The target is a DUF2500 family protein from Holdemanella.

Target sequence: MLRYTRNKYRKESISAKLIEKKEGEYFAIPGKVPSPEAFYELIFMTEEGMKTFEVSVFEYNVVDVGMEGTLVFQGYQLLSFGDWIKEFSL

Starting nanobody, numbered sequentially like the target: EVQLVESGGGLVQAGGSLRLFCAASGFTLRGQVVAWLRQAPGKRREWVALITSDDRTDYADSVKDRFTISRDNAKNTVSLQMNSLKPEDTAIYFCARAGPKNNDLWGQGTQVTVSS

Structure prediction before any mutation:
């Protein structure tokens, strides 16, 4: 997992609109017992283009398409979005 | 190899129409989130239109009711019909497909020039 071991990414902040929520399943890797794993993605439109983040089911379930707010992220990791997803410290 | 290639740009008089195409190779656009963005000289890039994985559409206020985005799965393209064109629509138009981990795929762009 590279997201938190790559502290060289700066926190970035940009206005964003949530345009799509995706959920799906990830199939088992060969050589392991097969099992589906759920994934959840949020896709935002910003002035810089689209930004896509994999998020937790908890983050996924507190937002809806059409919401607009400040998106804060670091590399591949969403940190906060508007008042709905808050950055955890500690 | 995966690519997006824009086409259909050109010179048109104000009030005219153009249709832009975004063709994908190496992957299918079916079920992908695709957007058109544009950048005029000296200005920031701005989004114009988008189509979601289930074919819902949305538009920037500046082009609403004049532009229409659509998907053609048989031709593996997304298009942008631009009507009632104005000089302020002059820009390089890019199509982009949303990618995981902020890894969007972009075309090289097509120039649209609207003369008064």
């Amino acid at each position: 997992m590279l997201r938190y071991t790559r502290n060289k990414y700066r926190k970035e902040s940009i206005s964003a609109k949530l345009i799509e929520k995706k959920e799906g399943e990830y199939f088992a890797i060969p050589g392991k017992v097969p099992s589906p794993e759920a994934f959840y993605e949020l896709i935002f439109m910003t002035e810089e283009g689209m930004k896509t983040f994999e998020v937790s089911v908890f983050e996924y379930n507190v937002v809806d398409v059409g919401m607009e707010g400040t998106l804060v992220f670091q590399g591949y990791q969403l940190l906060s979005f508007g008042d709905w997803i808050k950055e955890f410290s500690l | 190899e995966v690519q997006l290639v824009e086409s259909g740009g050109g010179l048109v008089q104000a009030g005219g129409s153009l249709r832009l195409f975004c063709a994908a190779s190496g992957f299918t656009l079916r079920g992908q989130v695709v957007a058109w963005l544009r950048q005029a000289p000296g200005k920031r890039r701005e989004w114009v239109a988008l189509i979601t994985s289930d074919d819902r559409t949305d538009y920037a206020d500046s082009v609403k009711d004049r532009f229409t985005i659509s998907r053609d799965n048989a031709k593996n393209t997304v298009s942008l019909q631009m009507n009632s064109l104005k000089p302020e629509d002059t820009a390089i138009y890019f199509c982009a497909r949303a990618g995981p981990k902020n890894n969007d795929l972009w075309g090289q762009g097509t120039q649209v020039t609207v003369s008064s």

All structures here were computed, and every effect on binding is a prediction drawn from a modelled interface, not a measurement.

## Mutant 1: positions 33 and 98

V33->I/A98->R was a poorer predicted binder than the starting design. The nanobody's A98, in CDR3, had rested against target M50, while V33, in CDR1, had grazed target I19, E20, I43 and M50. The mutant could not be placed reliably on the target, so its contacts were unknown. Both side chains grew beside the same methionine, and crowding was one possible cause.

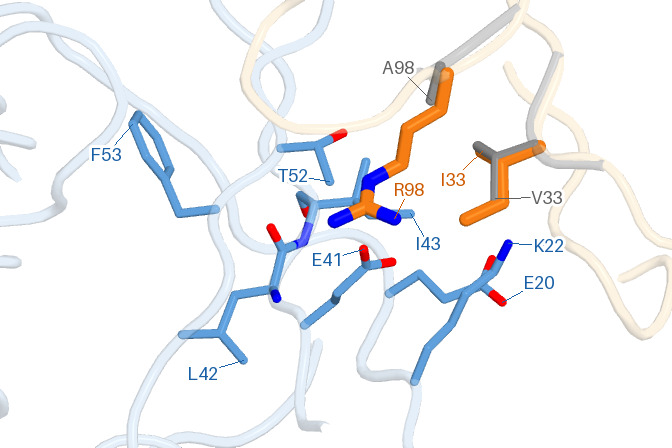
V33->I/A98->R laid onto the earlier design's pose near target E20, K22, I43 and T52, with old side chains gray, new ones orange and target residues blue. In every panel, a dashed line is a polar contact in that particular model; the text follows the consensus of the predictions, so the two can differ.

## Mutant 2: positions 33 and 99

The pair V33->I/G99->E was expected to hurt. In the starting design, the backbone of G99 in CDR3 had hydrogen-bonded to target T52. Glutamate can make the same backbone bond, though it allows a loop less freedom than glycine. No dependable binding geometry emerged, and neither mutation could be singled out.

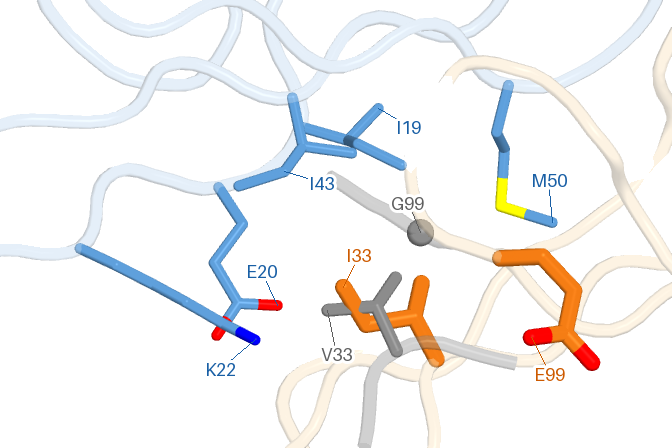
V33->I/G99->E with target I19, E20, K22, I43 and M50.

## Mutant 3: positions 52 and 104

T52->I/D104->E left predicted binding about the same. In the nanobody's CDR2, isoleucine leaned on target E20, which threonine had only brushed. In CDR3, E104 kept the aspartate's hydrogen bond to the backbone of target M50 but gave up its packing against that residue. These small changes may have cancelled out, or mattered little. The starting design remained the best so far.

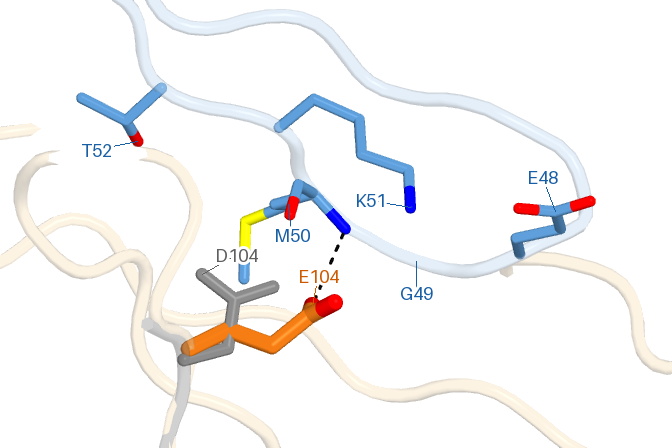
D104->E beside target G49, M50 and K51.

## Mutant 4: positions 98 and 104

With A98->V/D104->I, the nanobody became a poorer predicted binder. Both original residues had touched target M50, and the mutant had no trustworthy pose. Hydrophobic side chains might seem natural partners for a methionine, but D104 had also hydrogen-bonded to its backbone, which an isoleucine side chain cannot do. Losing that bond may have contributed.

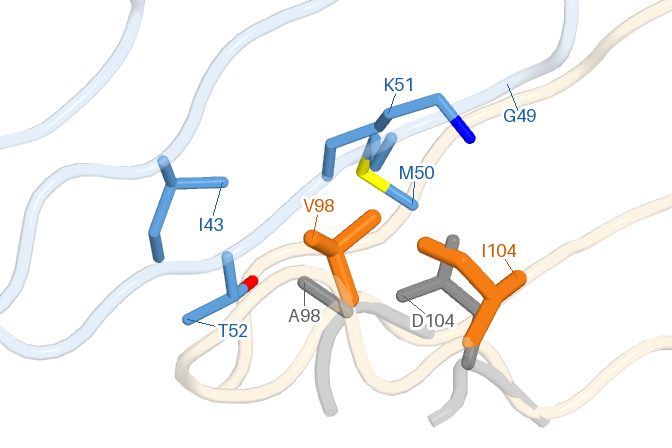
A98->V/D104->I laid onto the earlier design's pose near target I43, G49, M50 and T52.

## Mutant 5: positions 50 and 99

L50->F/G99->E gave a far better predicted binder. F50, in CDR2, lay against target I19 and M45 as leucine had, and its broad ring plausibly covered this hydrophobic patch more fully. E99 preserved the backbone hydrogen bond to target T52.

Elsewhere, the nanobody's R56 gained a hydrogen bond to the backbone of target I19. Its D54 came close to the similarly charged target E20, and its W106 lost contact with target G49. The credit could not be divided between the mutations, and both were carried forward in the new best design so far.

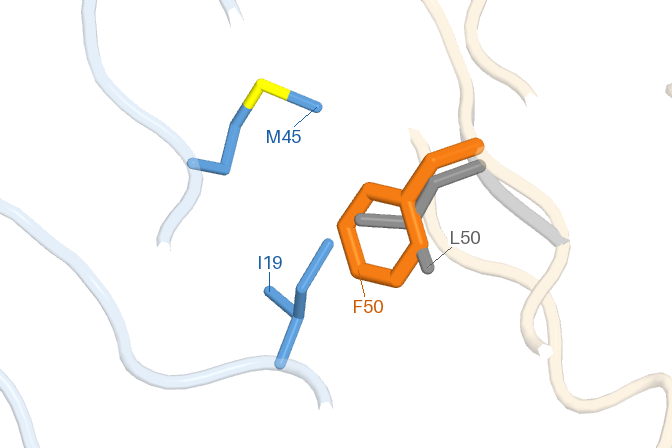
L50->F with target I19 and M45.

## Mutant 6: positions 33 and 99

V33->L/E99->S was expected to hurt greatly relative to mutant 5. L33 added target I19 and M50 to the valine's contacts with E20 and I43, and S99 kept the backbone bond to target T52. However, the nanobody's R56 lost its hydrogen bond to target I19. Leucine may have disturbed the neighbouring CDR2, although the contacts hardly explained so large a drop. Touching more of the target did not guarantee a better prediction.

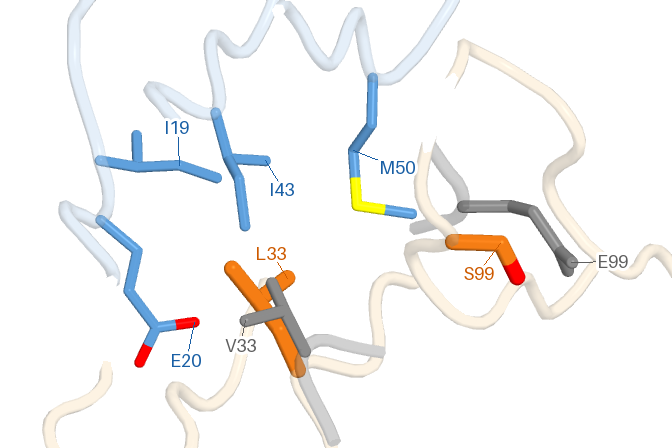
V33->L/E99->S with target I19, E20, I43 and M50.

## Mutant 7: positions 56 and 102

R56->S/N102->D made a poorer predicted binder. In the best design so far, R56 had bonded to the backbone of target I19 and formed a salt bridge with target E20, whereas the short serine made no lasting contact. N102, in CDR3, had lain against target K51 and F53 and hydrogen-bonded to the backbones of T52 and G75. Aspartate, which lacks the amide's hydrogen-bond donor, merely skimmed target Y76. Either loss could have outweighed the relief of binder D54 no longer sitting close to target E20.

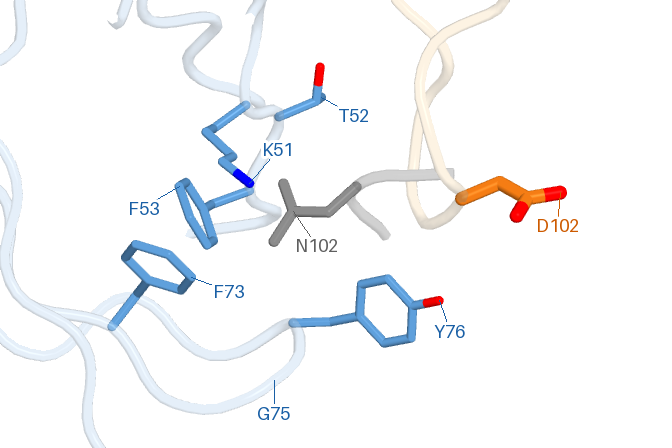
N102->D among target K51, T52, F53, G75 and Y76.

## Mutant 8: positions 50 and 57

The expected effect of F50->L/T57->I was to hurt severely, and the modelled complex became uncertain. The nanobody's T57 had made no persistent contact with the target, while F50 had covered target I19 and M45. This fitted the idea that the ring mattered in mutant 5, although I57 could also have unsettled CDR2.

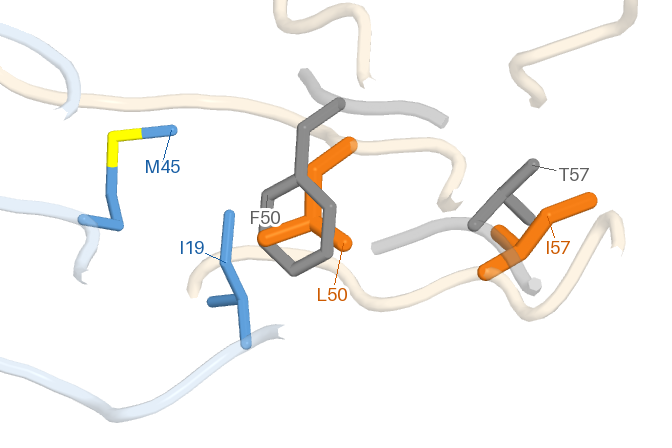
F50->L/T57->I near target I19 and M45.

## Mutant 9: positions 53 and 100

S53->V/P100->G was a much poorer predicted binder, with no reliable placement on the target. S53, in CDR2, had hydrogen-bonded to target E20 through both its backbone and its side chain, and valine has no hydroxyl to offer. P100 had only lightly touched target E41 and T52, but replacing it with glycine could have loosened CDR3.

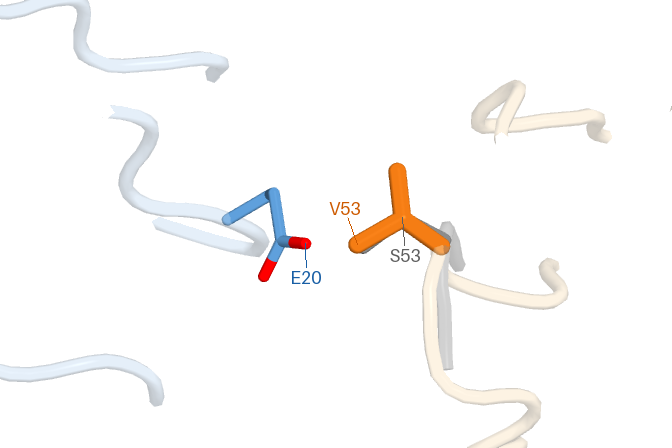
S53->V beside target E20.

## Mutant 10: positions 33 and 56

V33->I/R56->E was expected to hurt badly. The nanobody's V33 had sat against target E20 and I43, and the mutant's contacts could not be established. Reversing the charge at 56 was the more obvious suspect. Glutamate could replace neither the arginine's hydrogen bond to target I19 nor its salt bridge with E20, and it added negative charge where binder D54 already faced that acidic residue.

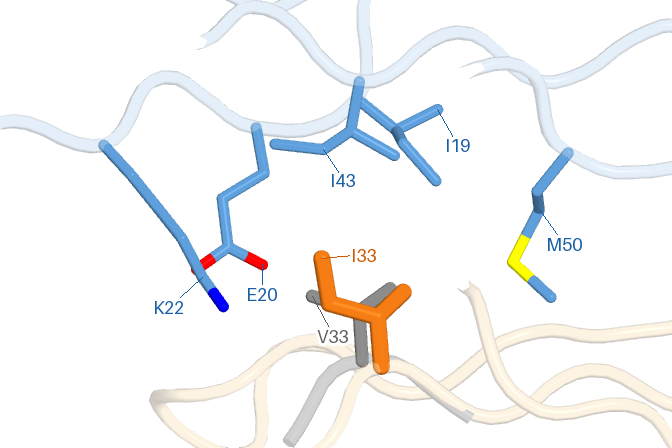
V33->I with target I19, E20, K22, I43 and M50.

## Mutant 11: positions 100 and 104

P100->S/D104->N produced a better predicted binder. S100 hydrogen-bonded to target E41, which proline had scarcely reached. In mutant 5, D104 had only rested on target M50, while N104 kept that contact and also bonded to the M50 backbone. An amide can donate a hydrogen bond as well as accept one, which may have suited this strand.

The nanobody's W106 returned to target G49, and N102 now bonded to the backbone of target T52 through its own backbone. Both mutations were kept, making this the best design so far.

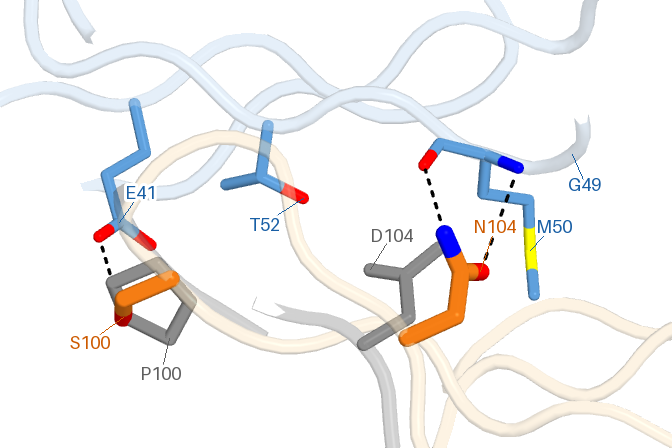
P100->S/D104->N with target E41, G49, M50 and T52.

## Mutant 12: positions 33 and 98

Added to mutant 11, V33->I/A98->R was expected to help. I33 settled against target E20, I43 and M50, where valine had made only glancing contact. R98 retained the alanine's contacts with target I43 and M50 and added a hydrogen bond to target T52, despite approaching the positive K22.

The surrounding contacts shifted too. The nanobody's K101 took over backbone bonding to target T52 from E99 and N102, and S100 lost its bond to target E41. Binder A35 reached target M45, and N104 reached target G49.

The same pair had been unfavourable in mutant 1, so its value depended on the intervening mutations, perhaps because they had repositioned the loops. This became the best design so far.

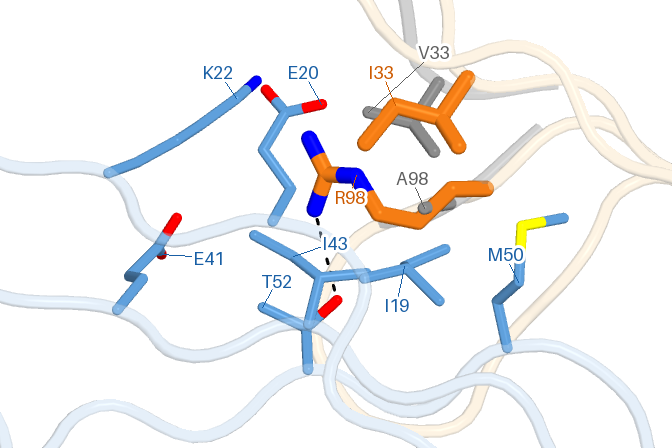
V33->I/A98->R with target E20, K22, I43, M50 and T52.

## Mutant 13: positions 97 and 98

R97->Y/R98->I was a far poorer predicted binder than mutant 12. At the nanobody's position 97, tyrosine was as marginal to target M50 as arginine had been. I98 touched target M50 and K51 but lost the contact with I43 and the hydrogen bond to T52. Removing the positive charge near target K22 evidently did not compensate, although Y97 might also have altered the base of CDR3.

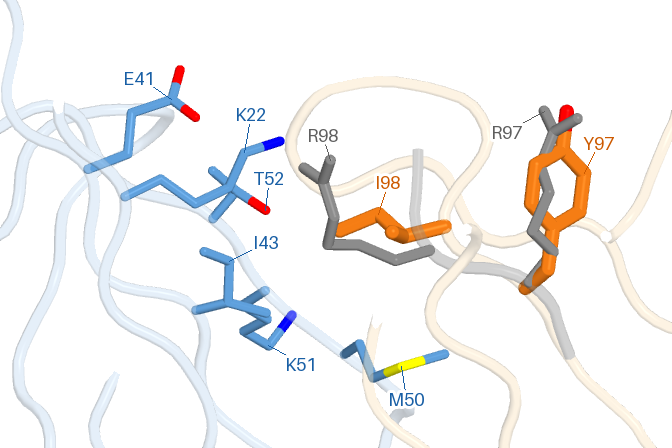
R97->Y/R98->I with target K22, I43, M50, K51 and T52.

## Mutant 14: positions 98 and 102

The combination R98->E/N102->W was expected to hurt. E98 kept the contacts with target I43 and M50 and the hydrogen bond to T52, without the like-charge pairing with K22. W102 spread across target K51, F53, G75 and Y76 but lacked the asparagine's bond to the G75 backbone. The nanobody's K101 also lost its backbone bond to target T52. The bulky ring may have gained surface at the expense of well-aligned hydrogen bonds.

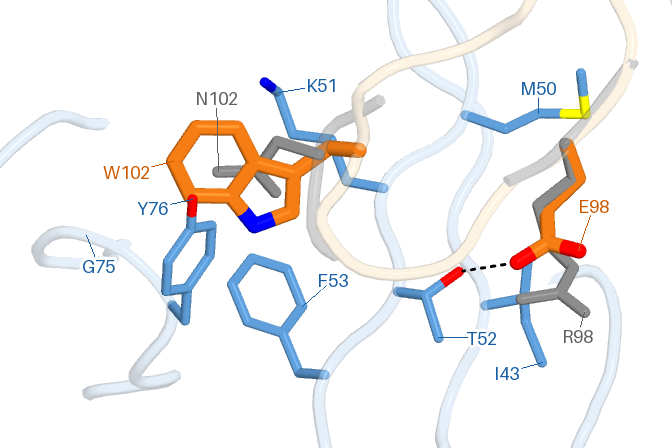
R98->E/N102->W with target I43, M50, T52, F53, G75 and Y76.

## Mutant 15: positions 33 and 97

I33->V/R97->K made no appreciable difference to predicted binding. The nanobody's V33 kept contact with target M50 but fell short of E20 and I43, while K97, like arginine, just brushed M50. This suggested that R98 had contributed more than I33 in mutant 12, unless lysine was masking a loss. Mutant 12 stayed the best design so far.

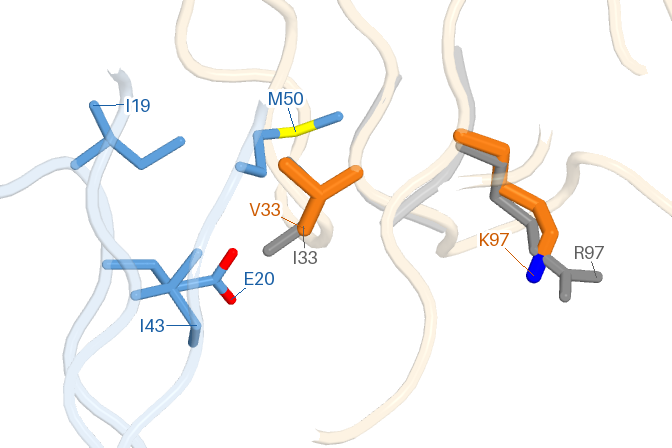
I33->V/R97->K with target I19, E20, I43 and M50.

## Mutant 16: positions 56 and 104

R56->K/N104->I yielded a much poorer predicted binder whose pose was unresolved. Lysine preserved the charge at 56, but its shorter side chain may not have reproduced the arginine's bond to the backbone of target I19. N104 had nestled against target G49 and M50 and bonded to the M50 backbone. As in mutant 4, isoleucine removed the polar group at that position.

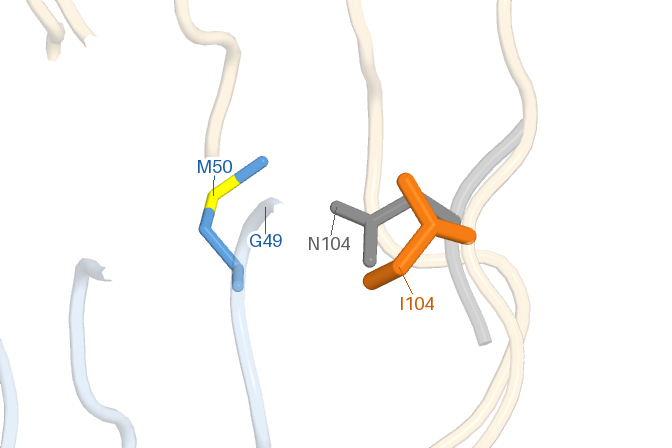
N104->I laid onto the earlier design's pose beside target G49 and M50.

## Mutant 17: positions 35 and 53

A35->V/S53->A was expected to hurt considerably, and no convincing complex was obtained. The nanobody's A35, in CDR1, had fitted against target M45 and M50, where a branched side chain may have lacked room. Alanine at 53 removed the hydroxyl that had bonded to target E20, a loss shared with mutant 9.

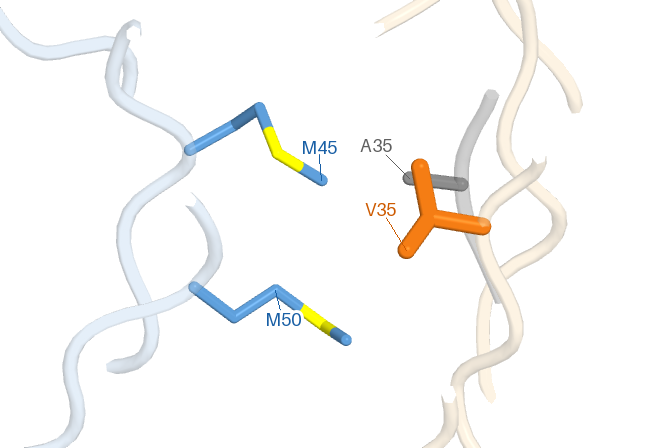
A35->V next to target M45 and M50.

## Mutant 18: positions 58 and 104

Introducing D58->L/N104->L gave a far poorer predicted binder that could not be positioned with confidence. D58, in CDR2, had formed a salt bridge with target K17, and N104 had hydrogen-bonded to the backbone of target M50. Leucine can do neither, so either substitution could have been responsible.

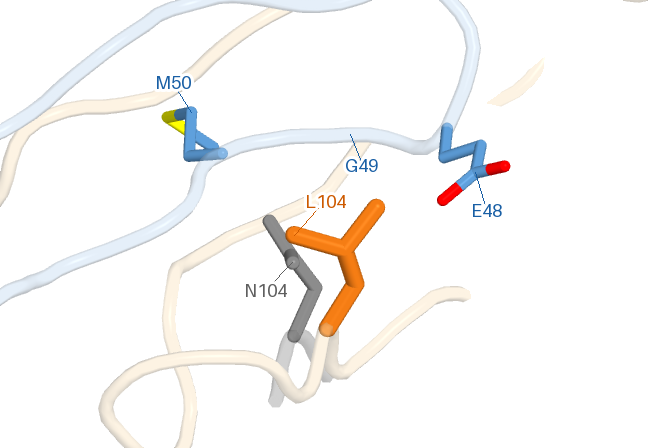
N104->L laid onto the earlier design's pose near target E48, G49 and M50.

## Mutant 19: positions 35 and 50

A35->Y/F50->I was expected to hurt a great deal. The nanobody's A35 had touched target M45 and M50, and its F50 had touched I19 and M45. Moving the aromatic bulk from 50 to 35 left no credible pose. Tyrosine was probably too large for the alanine's space, and isoleucine may have covered the hydrophobic patch less well than phenylalanine.

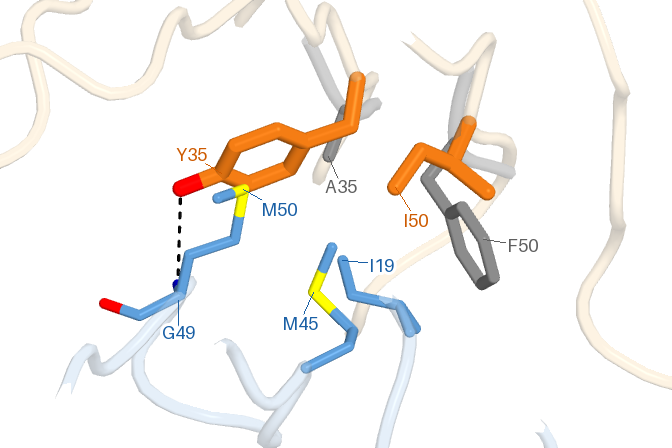
A35->Y/F50->I with target I19, M45, G49 and M50.

## The final design

Mutant 12 was the best overall, carrying V33->I/L50->F/A98->R/G99->E/P100->S/D104->N. It was a far better predicted binder than the starting nanobody, and its interface was modelled with confidence.

Final sequence: EVQLVESGGGLVQAGGSLRLFCAASGFTLRGQIVAWLRQAPGKRREWVAFITSDDRTDYADSVKDRFTISRDNAKNTVSLQMNSLKPEDTAIYFCARRESKNNNLWGQGTQVTVSS

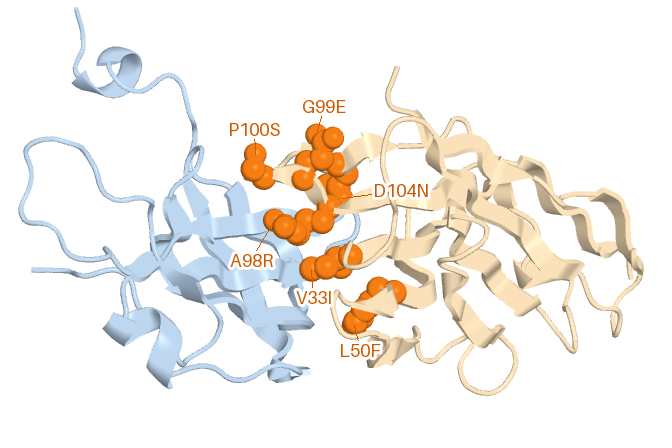
The whole final complex, with the target pale blue, the binder pale orange and the side chains that differ from the start as orange spheres.

## What the predictions favor

The predictions favored close coverage of the hydrophobic strand surface formed by target I19, I43, M45 and M50. On the nanobody, that meant phenylalanine at 50 beside the framework's W47, a small alanine at 35, and isoleucine or valine at 33. Arginine at 98 lay along this surface and hydrogen-bonded to target T52, but it was favored only once other mutations were in place.

Around this core, the predictions favored polar partners. In CDR2, S53 bonded to target E20, R56 to the I19 backbone, and D58 to K17. In CDR3, the backbone of K101 paired with target T52, while asparagines at 102 and 104 bonded to the backbones of target G75 and M50. E99 and S100 arrived with predicted gains but had no clear contact in the final model.

The changes to avoid were hydrophobic residues at 104, loss of the hydroxyl at 53, replacement of R56 or N102, added bulk at 35, and aliphatic residues in place of F50 or R98. Since every mutant changed two positions, these preferences remained inferences, strongest where different pairings agreed.